The target is a bacterial polynucleotide kinase, with this sequence: MNKTIFVDIDGTIFKQKANLSDVFNEDLEILPGVKEAFDSWNWKGYRIIITTGRKESTREATERSLKSAGLFWDHLLMGLDAGGQRIVINDHNPHYPANKTARSFEVGRDEGFGEDLINV

Our starting binder is a nanobody: EVQLQASGGGFVQPGGSLRLSCAASGAIPSNSSMGWFRQAPGKEREFVSAIGSMSSGFHYYADSVKGRFTISRDNSKNTVYLQMNSLRAEDTATYYCAWKRSRFSVYGGLYWGQGTQVTVSS

A model of the two together, with the target as the first chain:
């Protein structure tokens, strides 16, 4: 079954920044397992929506960093509230009551992705 | 340009094994990866397994085959193998080898060889 992945940038894809100006730095450190997860998700045909608290004015720099890291995505949704919850609401098909249609994962800041996310 | 030749399909009884081979001709970029898809009659093509770029070596499996199938690579022969064990009737399909020009298929960079038929039946 195809899935849509919502995935954050700072502390999740890239190591969390100490300074706001560092979003313009091209030498961002991609976290462990992230390249492998994106590769797995793309092989499986999943849609990838990158979500971020970074402001829209940093879109060009953010996209350059993501491309430089070798990542591909379907949509980039910027300007979300920093530190706020990401809540997903989806319906289920009553003909398939055991099928989960919304899942969530909270990773430790800067820890990268393990096998459970790579193979989701 | 990379060209793919898939082989190794056949008829096998449930519980049996087969090994598929996918030989790639030409230079394979270091950021590319190779994988297997399958398509049963009347169904959409589905992902089976993939091996990551030459530098990463990471192995990916669909849930339906995890633990039964093993993907591997022989870089000296530019060949990827799919060892299929504990085969079941639902594994019956045409198996396609695929190569991604990029490790992410953003630009529609999947290249397909001819499929090889795997039939699992008593």
């Amino acid at each position: 079954m195809n899935k849509t992945i919502f995935v954050d940038i700072d502390g999740t894809i890239f190591k969390q920044k100490a300074n706001l100006s560092d979003v313009f730095n091209e030498d961002l450190e991609i976290l462990p397992g992230v390249k492998e997860a994106f590769d797995s998700w793309n092989w499986k045909g999943y849609r990838i929506i990158i979500t971020t608290g970074r402001k829209e004015s940093t879109r060009e720099a953010t996209e350059r960093s993501l491309k430089s890291a070798g990542l591909f995505w379907d949509h980039l949704l910027m300007g979300l509230d920093a530190g706020g919850q990401r809540i997903v609401i989806n319906d289920h098909n009553p003909h398939y009551p055991a099928n989960k249609t919304a899942r969530s994962f909270e990773v430790g800041r800067d820890e990268g992705f393990g096998e459970d996310l790579i193979n989701v | 340009e990379v060209q793919l030749q898939a082989s190794g399909g056949g008829f096998v009884q449930p519980g049996g094994s087969l090994r598929l081979s996918c030989a790639a001709s030409g230079a394979i970029p270091s950021n590319s990866s190779m994988g297997w898809f399958r398509q049963a009659p009347g169904k959409e093509r589905e992902f089976v397994s993939a091996i990551g770029s030459m530098s990463s070596g990471f192995h990916y499996y669909a849930d339906s085959v995890k633990g039964r199938f093993t993907i591997s690579r022989d870089n000296s022969k530019n060949t990827v193998y799919l060892q299929m064990n504990s085969l079941r009737a639902e594994d019956t399909a045409t198996y396609y080898c695929a190569w991604k020009r990029s490790r992410f298929s953003v630009y529609g960079g999947l290249y397909w060889g001819q499929g090889t038929q795997v039939t699992v039946s008593s």

The site we are looking at includes a helical stretch of the target from Lys35 to Lys44, the residues just beyond it, a loop from Gly70 to Asp74, and residues near both ends of the chain. Numbering runs sequentially along each chain, with no antibody scheme. Every structure and binding effect here is computed, and none is measured. Each variant is compared with the baseline, the best design so far. For now that is the starting nanobody, which the model cannot place reliably on the target.

We begin in the binder's CDR3, with V106S. In this model, the edit appears to leave the binder worse at binding the target. A small hydrophobic side chain becomes a polar one, but neither version has a dependable pose, so we have no contacts to explain the loss. Val106 stays.

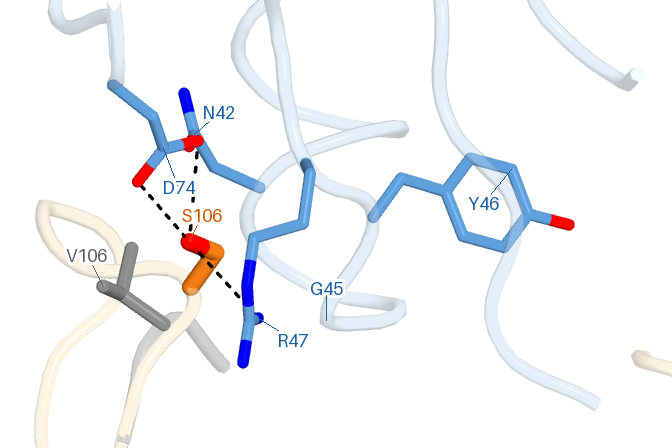
V106S near target Asn42, Tyr46 and Asp74, with the old binder overlaid on the new pose, the old side chain gray, the new one orange and target residues blue. The close-ups each come from a single predicted structure, whose polar contacts are dashed; the text follows the consensus of the predictions, so the two can differ.

Next is K100I, also in CDR3, and the predicted call is worse. A long, positively charged side chain gives way to a branched hydrocarbon. The binder's placement is again uncertain before and after, so we cannot say whether charge or shape matters. We keep Lys100.

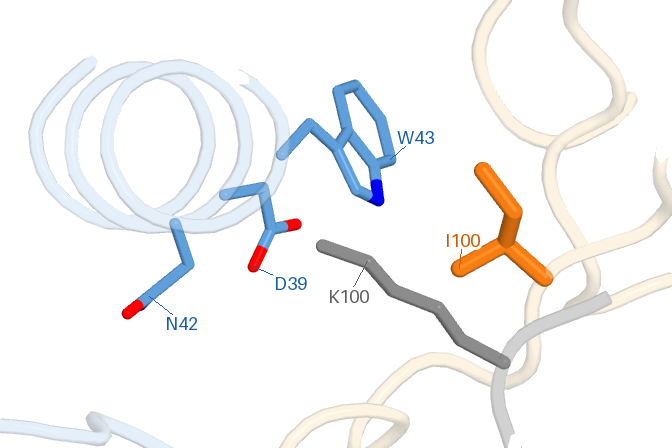
K100I with target Asp39, Asn42 and Trp43.

Pairing A50M in CDR2 with F104V in CDR3 yields a binder expected to grip the target less firmly than the baseline. One hydrophobic side chain grows while another shrinks. With no trustworthy pose, and both changed together, we cannot assign the blame, and both are discarded.

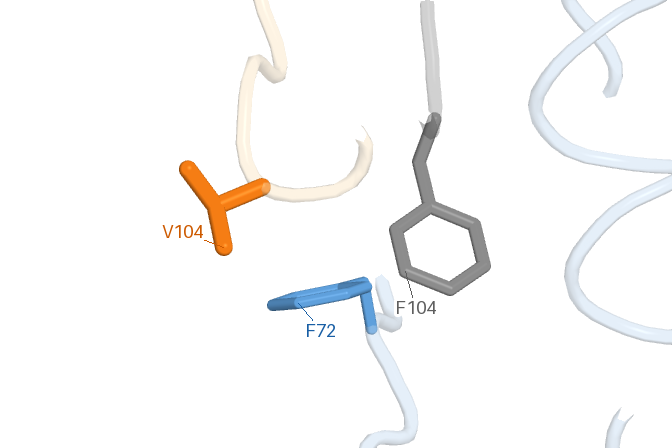
F104V near target Phe72, with the old binder overlaid on the new pose.

With Y107R in place in CDR3, the binder is predicted to outbind the baseline. Now we have a pose we can read. The binder's Arg107 forms a salt bridge with target Asp74 and hydrogen bonds to the target backbone at Gly45 and Tyr46. It also lies against target Arg47, despite their like charges. Arginine offers a positive charge and several hydrogen bond donors, a combination tyrosine lacks, and that plausibly outweighs the repulsion. This variant becomes the baseline.

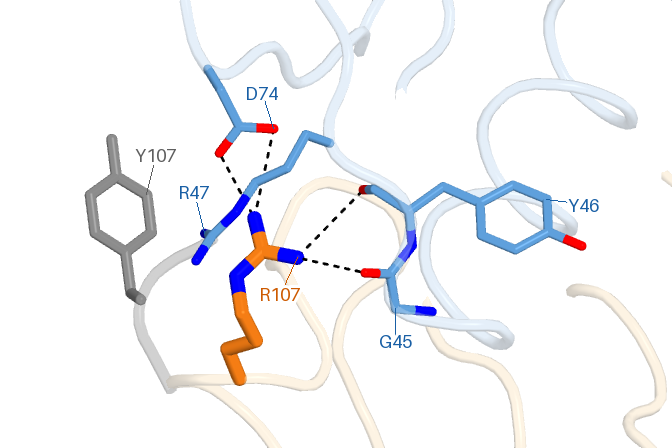
Y107R with target Gly45, Tyr46, Arg47 and Asp74, the old binder overlaid on the new pose.

When G108R and L110F are introduced in CDR3, the modelled complex is tighter. Position 108 has no consistent target contact before or after. Position 110 rests against target Trp43 in both versions, and phenylalanine may offer that indole ring a better, flatter partner. Elsewhere, binder Ala98 now meets Trp43 too, while binder Lys66 loses its salt bridge to target Glu115 and binder Arg107 loses its hydrogen bond to target Gly45. We cannot split the credit, and both edits carry forward.

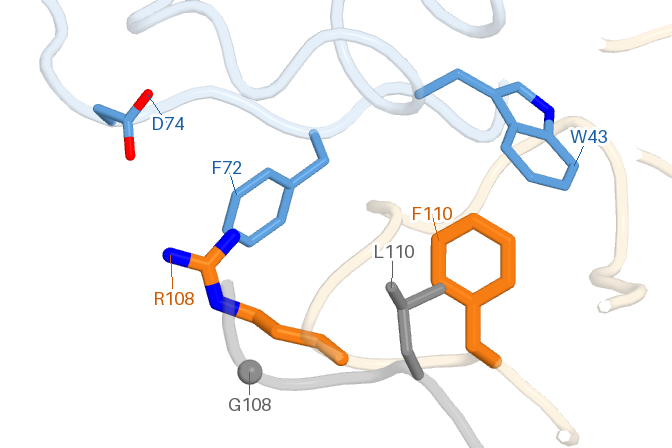
L110F and G108R with target Trp43, Phe72 and Asp74.

The G52H variant, in CDR2, comes out with no real gain or loss in predicted binding. The glycine only grazes target Asp39, whereas histidine lies against both Glu36 and Asp39, and binder Lys100 picks up contact with target Asn42. So extra contact need not bring a benefit, and the contacts alone do not tell us why. The baseline keeps Gly52.

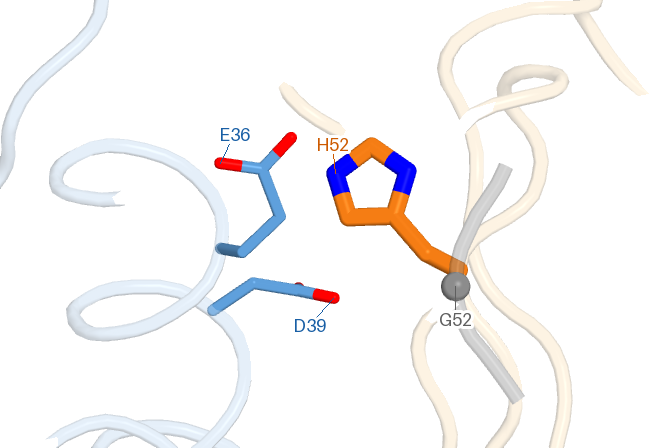
G52H beside target Glu36 and Asp39.

Now K100R, in CDR3. In this model, it appears to leave the binder far worse at binding the target. In the baseline, Lys100 forms a salt bridge with target Asp39 and lies against target Trp43. Arginine preserves the charge, yet the binder no longer has a reliable pose. A reasonable inference is that its broad, flat tip does not fit where lysine's compact one does. Lys100 stays.

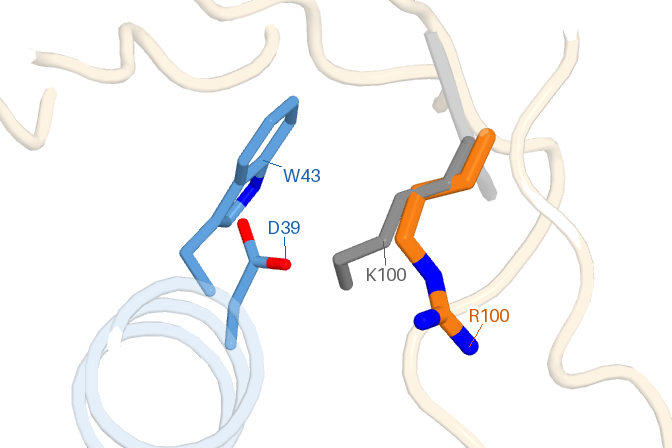
K100R with target Asp39 and Trp43, the variant overlaid on the earlier design's pose.

For F110Y, in CDR3, the computed call is far worse. The binder's Phe110 sits against target Trp43, and with tyrosine there the model cannot settle on a placement. The only addition is a hydroxyl group, which may be crowded, or buried without a hydrogen bond partner. We keep Phe110.

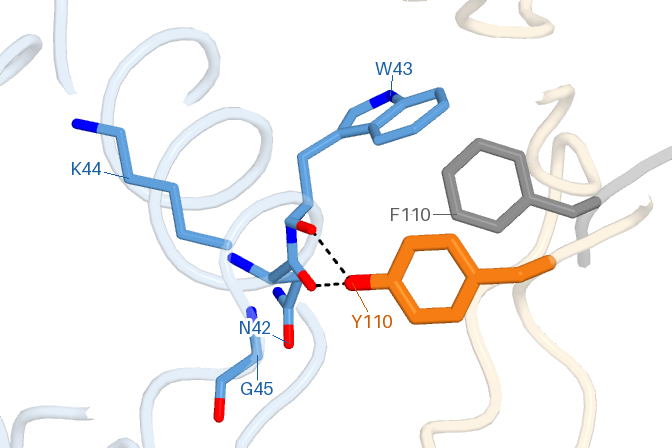
F110Y among target Asn42, Trp43, Lys44 and Gly45.

Combining S102T and R108L in CDR3 yields a binder predicted to grip far less firmly than the baseline. Ser102 has no persistent target contact, and threonine merely brushes target Asp39 and Gly70. Position 108 has no persistent contact as either arginine or leucine. These contacts do not explain so large a loss, though altered loop shape or lost positive charge might. Neither edit is kept.

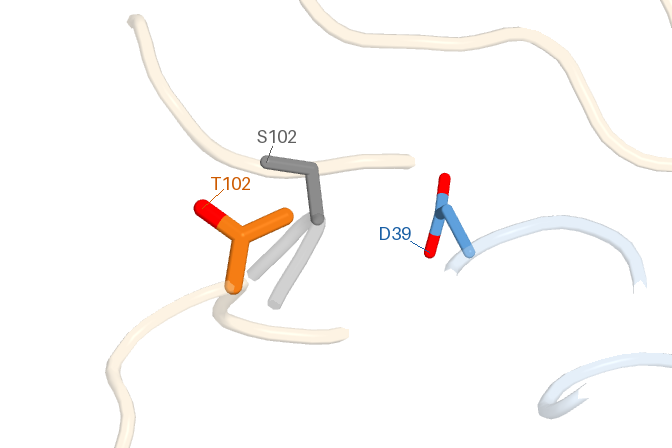
S102T beside target Asp39.

With K100I and R108N in place in CDR3, the binder is expected to underperform the baseline by a wide margin. Its pose becomes uncertain. Isoleucine cannot reproduce the salt bridge from Lys100 to target Asp39, and together the edits remove two positive charges near a site with several acidic residues. That fits the earlier losses at position 100, but R108N may contribute as well. The baseline stands.

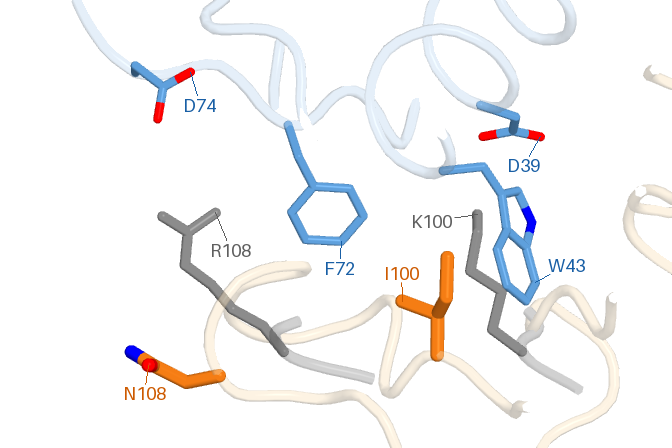
K100I and R108N with target Asp39, Trp43, Phe72 and Asp74.

When S33R is introduced in CDR1, the modelled complex is much weaker. The binder's Ser33 hydrogen bonds to target Asp39 and Trp43 and nestles against the tryptophan. With arginine, no dependable pose remains. You might expect a positive charge to suit the nearby aspartate, but this space probably needs something as small as serine, which we retain.

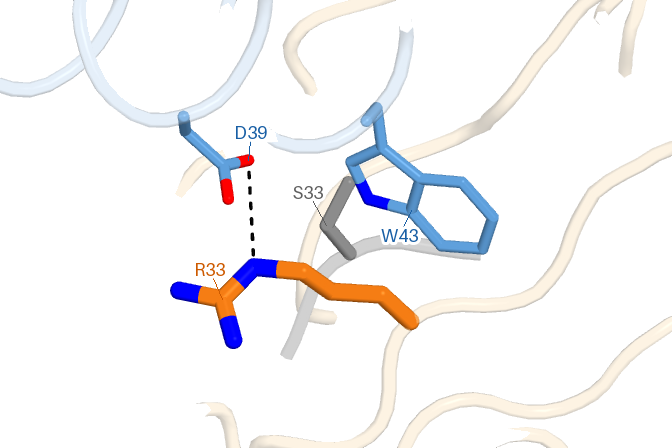
S33R with target Asp39 and Trp43.

The variant with A98V and V106M, both in CDR3, is one to drop, as it is predicted to bind worse. Position 98 still touches target Trp43, and position 106 still touches target Asn42. Binder Arg103 gains packing against target Phe72, but binder Ser33 loses its hydrogen bond to Trp43, and binder Ser56 loses contact with target Glu36. The added bulk may nudge the interface out of register, though we cannot tell which edit is responsible.

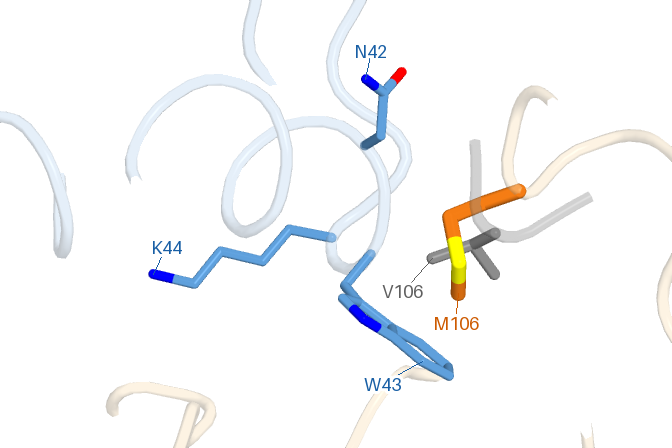
V106M with target Asn42, Trp43 and Lys44.

Take R103P together with S105G, in CDR3. In this model, the pair appears to leave the binder far worse at binding. In the baseline, Arg103 only skims target Phe72, and Ser105 skims target Asn42 and Phe72, yet the variant has no reliable placement. Such light contacts hardly account for that. Proline restricts a backbone and glycine loosens it, so a change of loop shape is a plausible cause. Both edits are set aside.

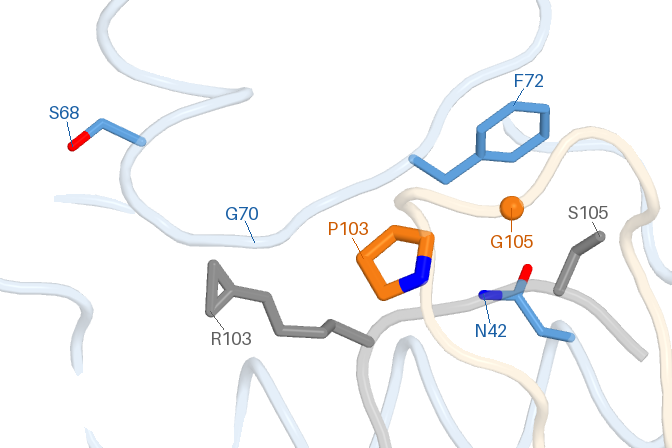
R103P and S105G with target Asn42, Ser68, Gly70 and Phe72, the variant overlaid on the earlier design's pose.

For F104G, in the same loop, the predicted call is better. The phenylalanine has no lasting contact with the target, and glycine just reaches target Gly70. That touch explains little by itself. Perhaps removing an unused ring and freeing the backbone lets the loop approach more comfortably. Valine here was part of a losing pair, but in a different background and alongside A50M. Gly104 joins the baseline.

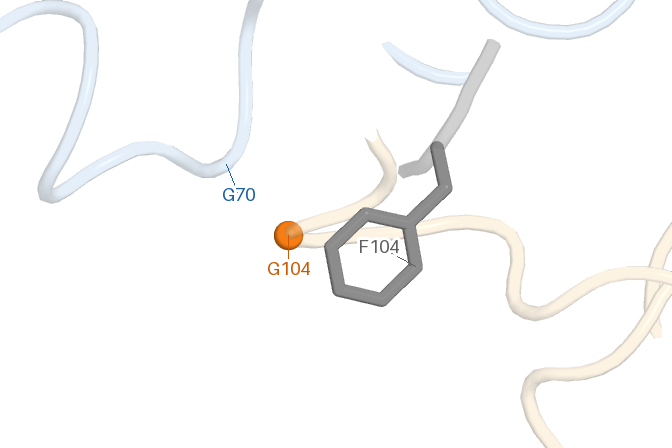
F104G near target Gly70, with the old binder overlaid on the new pose.

Making R103W and G109N in CDR3 yields a binder computed to grip the target more firmly than the baseline. In that baseline, Arg103 sits close to the like charge of target Lys35. Tryptophan instead lies against Lys35 and Gly70, plausibly trading repulsion for packing. Position 109 has no consistent contact either way. Binder Ser102 also gains a hydrogen bond and packing with target Asp39, and binder Arg107 now rests on target Phe72. The contacts point toward the tryptophan, but no variant isolates it, and both edits are kept.

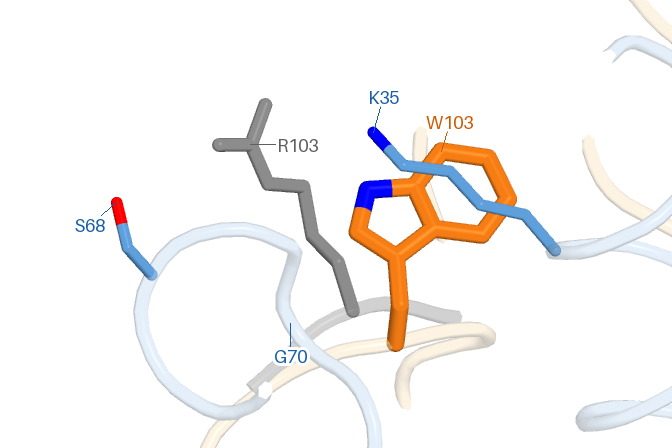
R103W with target Lys35, Ser68 and Gly70.

That gives us the best design of the run: EVQLQASGGGFVQPGGSLRLSCAASGAIPSNSSMGWFRQAPGKEREFVSAIGSMSSGFHYYADSVKGRFTISRDNSKNTVYLQMNSLRAEDTATYYCAWKRSWGSVRRNFYWGQGTQVTVSS

It carries R103W, F104G, Y107R, G108R, G109N and L110F, all in CDR3. It is predicted to bind far better than the starting nanobody, with moderate confidence in the modelled interface.

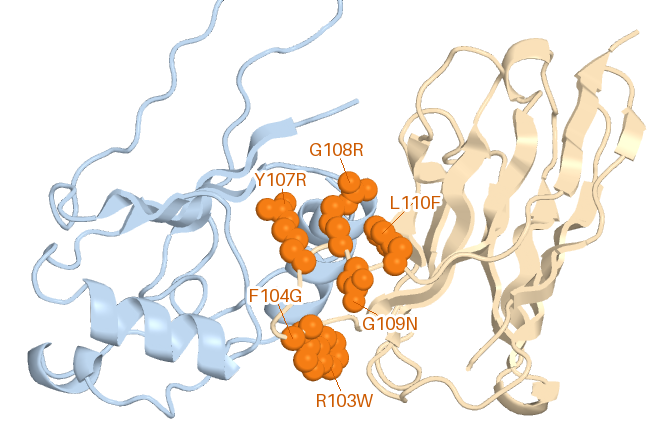
The whole final complex, with the target pale blue, the binder pale orange and side chains that differ from the start as orange spheres.

So what does this target want from a binder? The predictions favor a close, largely hydrophobic surround for target Trp43, built from the binder's aromatic Phe37, Phe47, Tyr60 and Phe110 and its small Ala50 and Ala98. Next to it, target Asp39 takes polar partners: a salt bridge from binder Lys100 and hydrogen bonds from Ser33, Tyr60 and Ser102. Further out, binder Phe58 covers target Glu36 and Ile118, the backbone of binder His59 and Tyr61 bonds to target Asn119, and binder Asp63 pairs with target Lys3, although no edit tests these outer contacts.

Along CDR3, the predictions favor arginine at 107, reaching target Asp74 and the Tyr46 backbone, and glycine at 104, which ends up bonded backbone to backbone with target Gly70. With less certainty, because they arrive in paired edits, they favor tryptophan at 103 against target Lys35 and arginine at 108, which in the final model packs and hydrogen bonds with target Asn42.

They argue against a bulky, charged residue at binder position 33, against replacing Lys100, and against adding a hydroxyl to Phe110. Enlarging 98 and 106 together also fares poorly, as do proline at 103 with glycine at 105 and both pairs that remove Arg108. Around target Asp39 and Trp43, even a conservative edit can carry a large predicted cost, so the predictions favor preserving side chain size and shape as well as charge.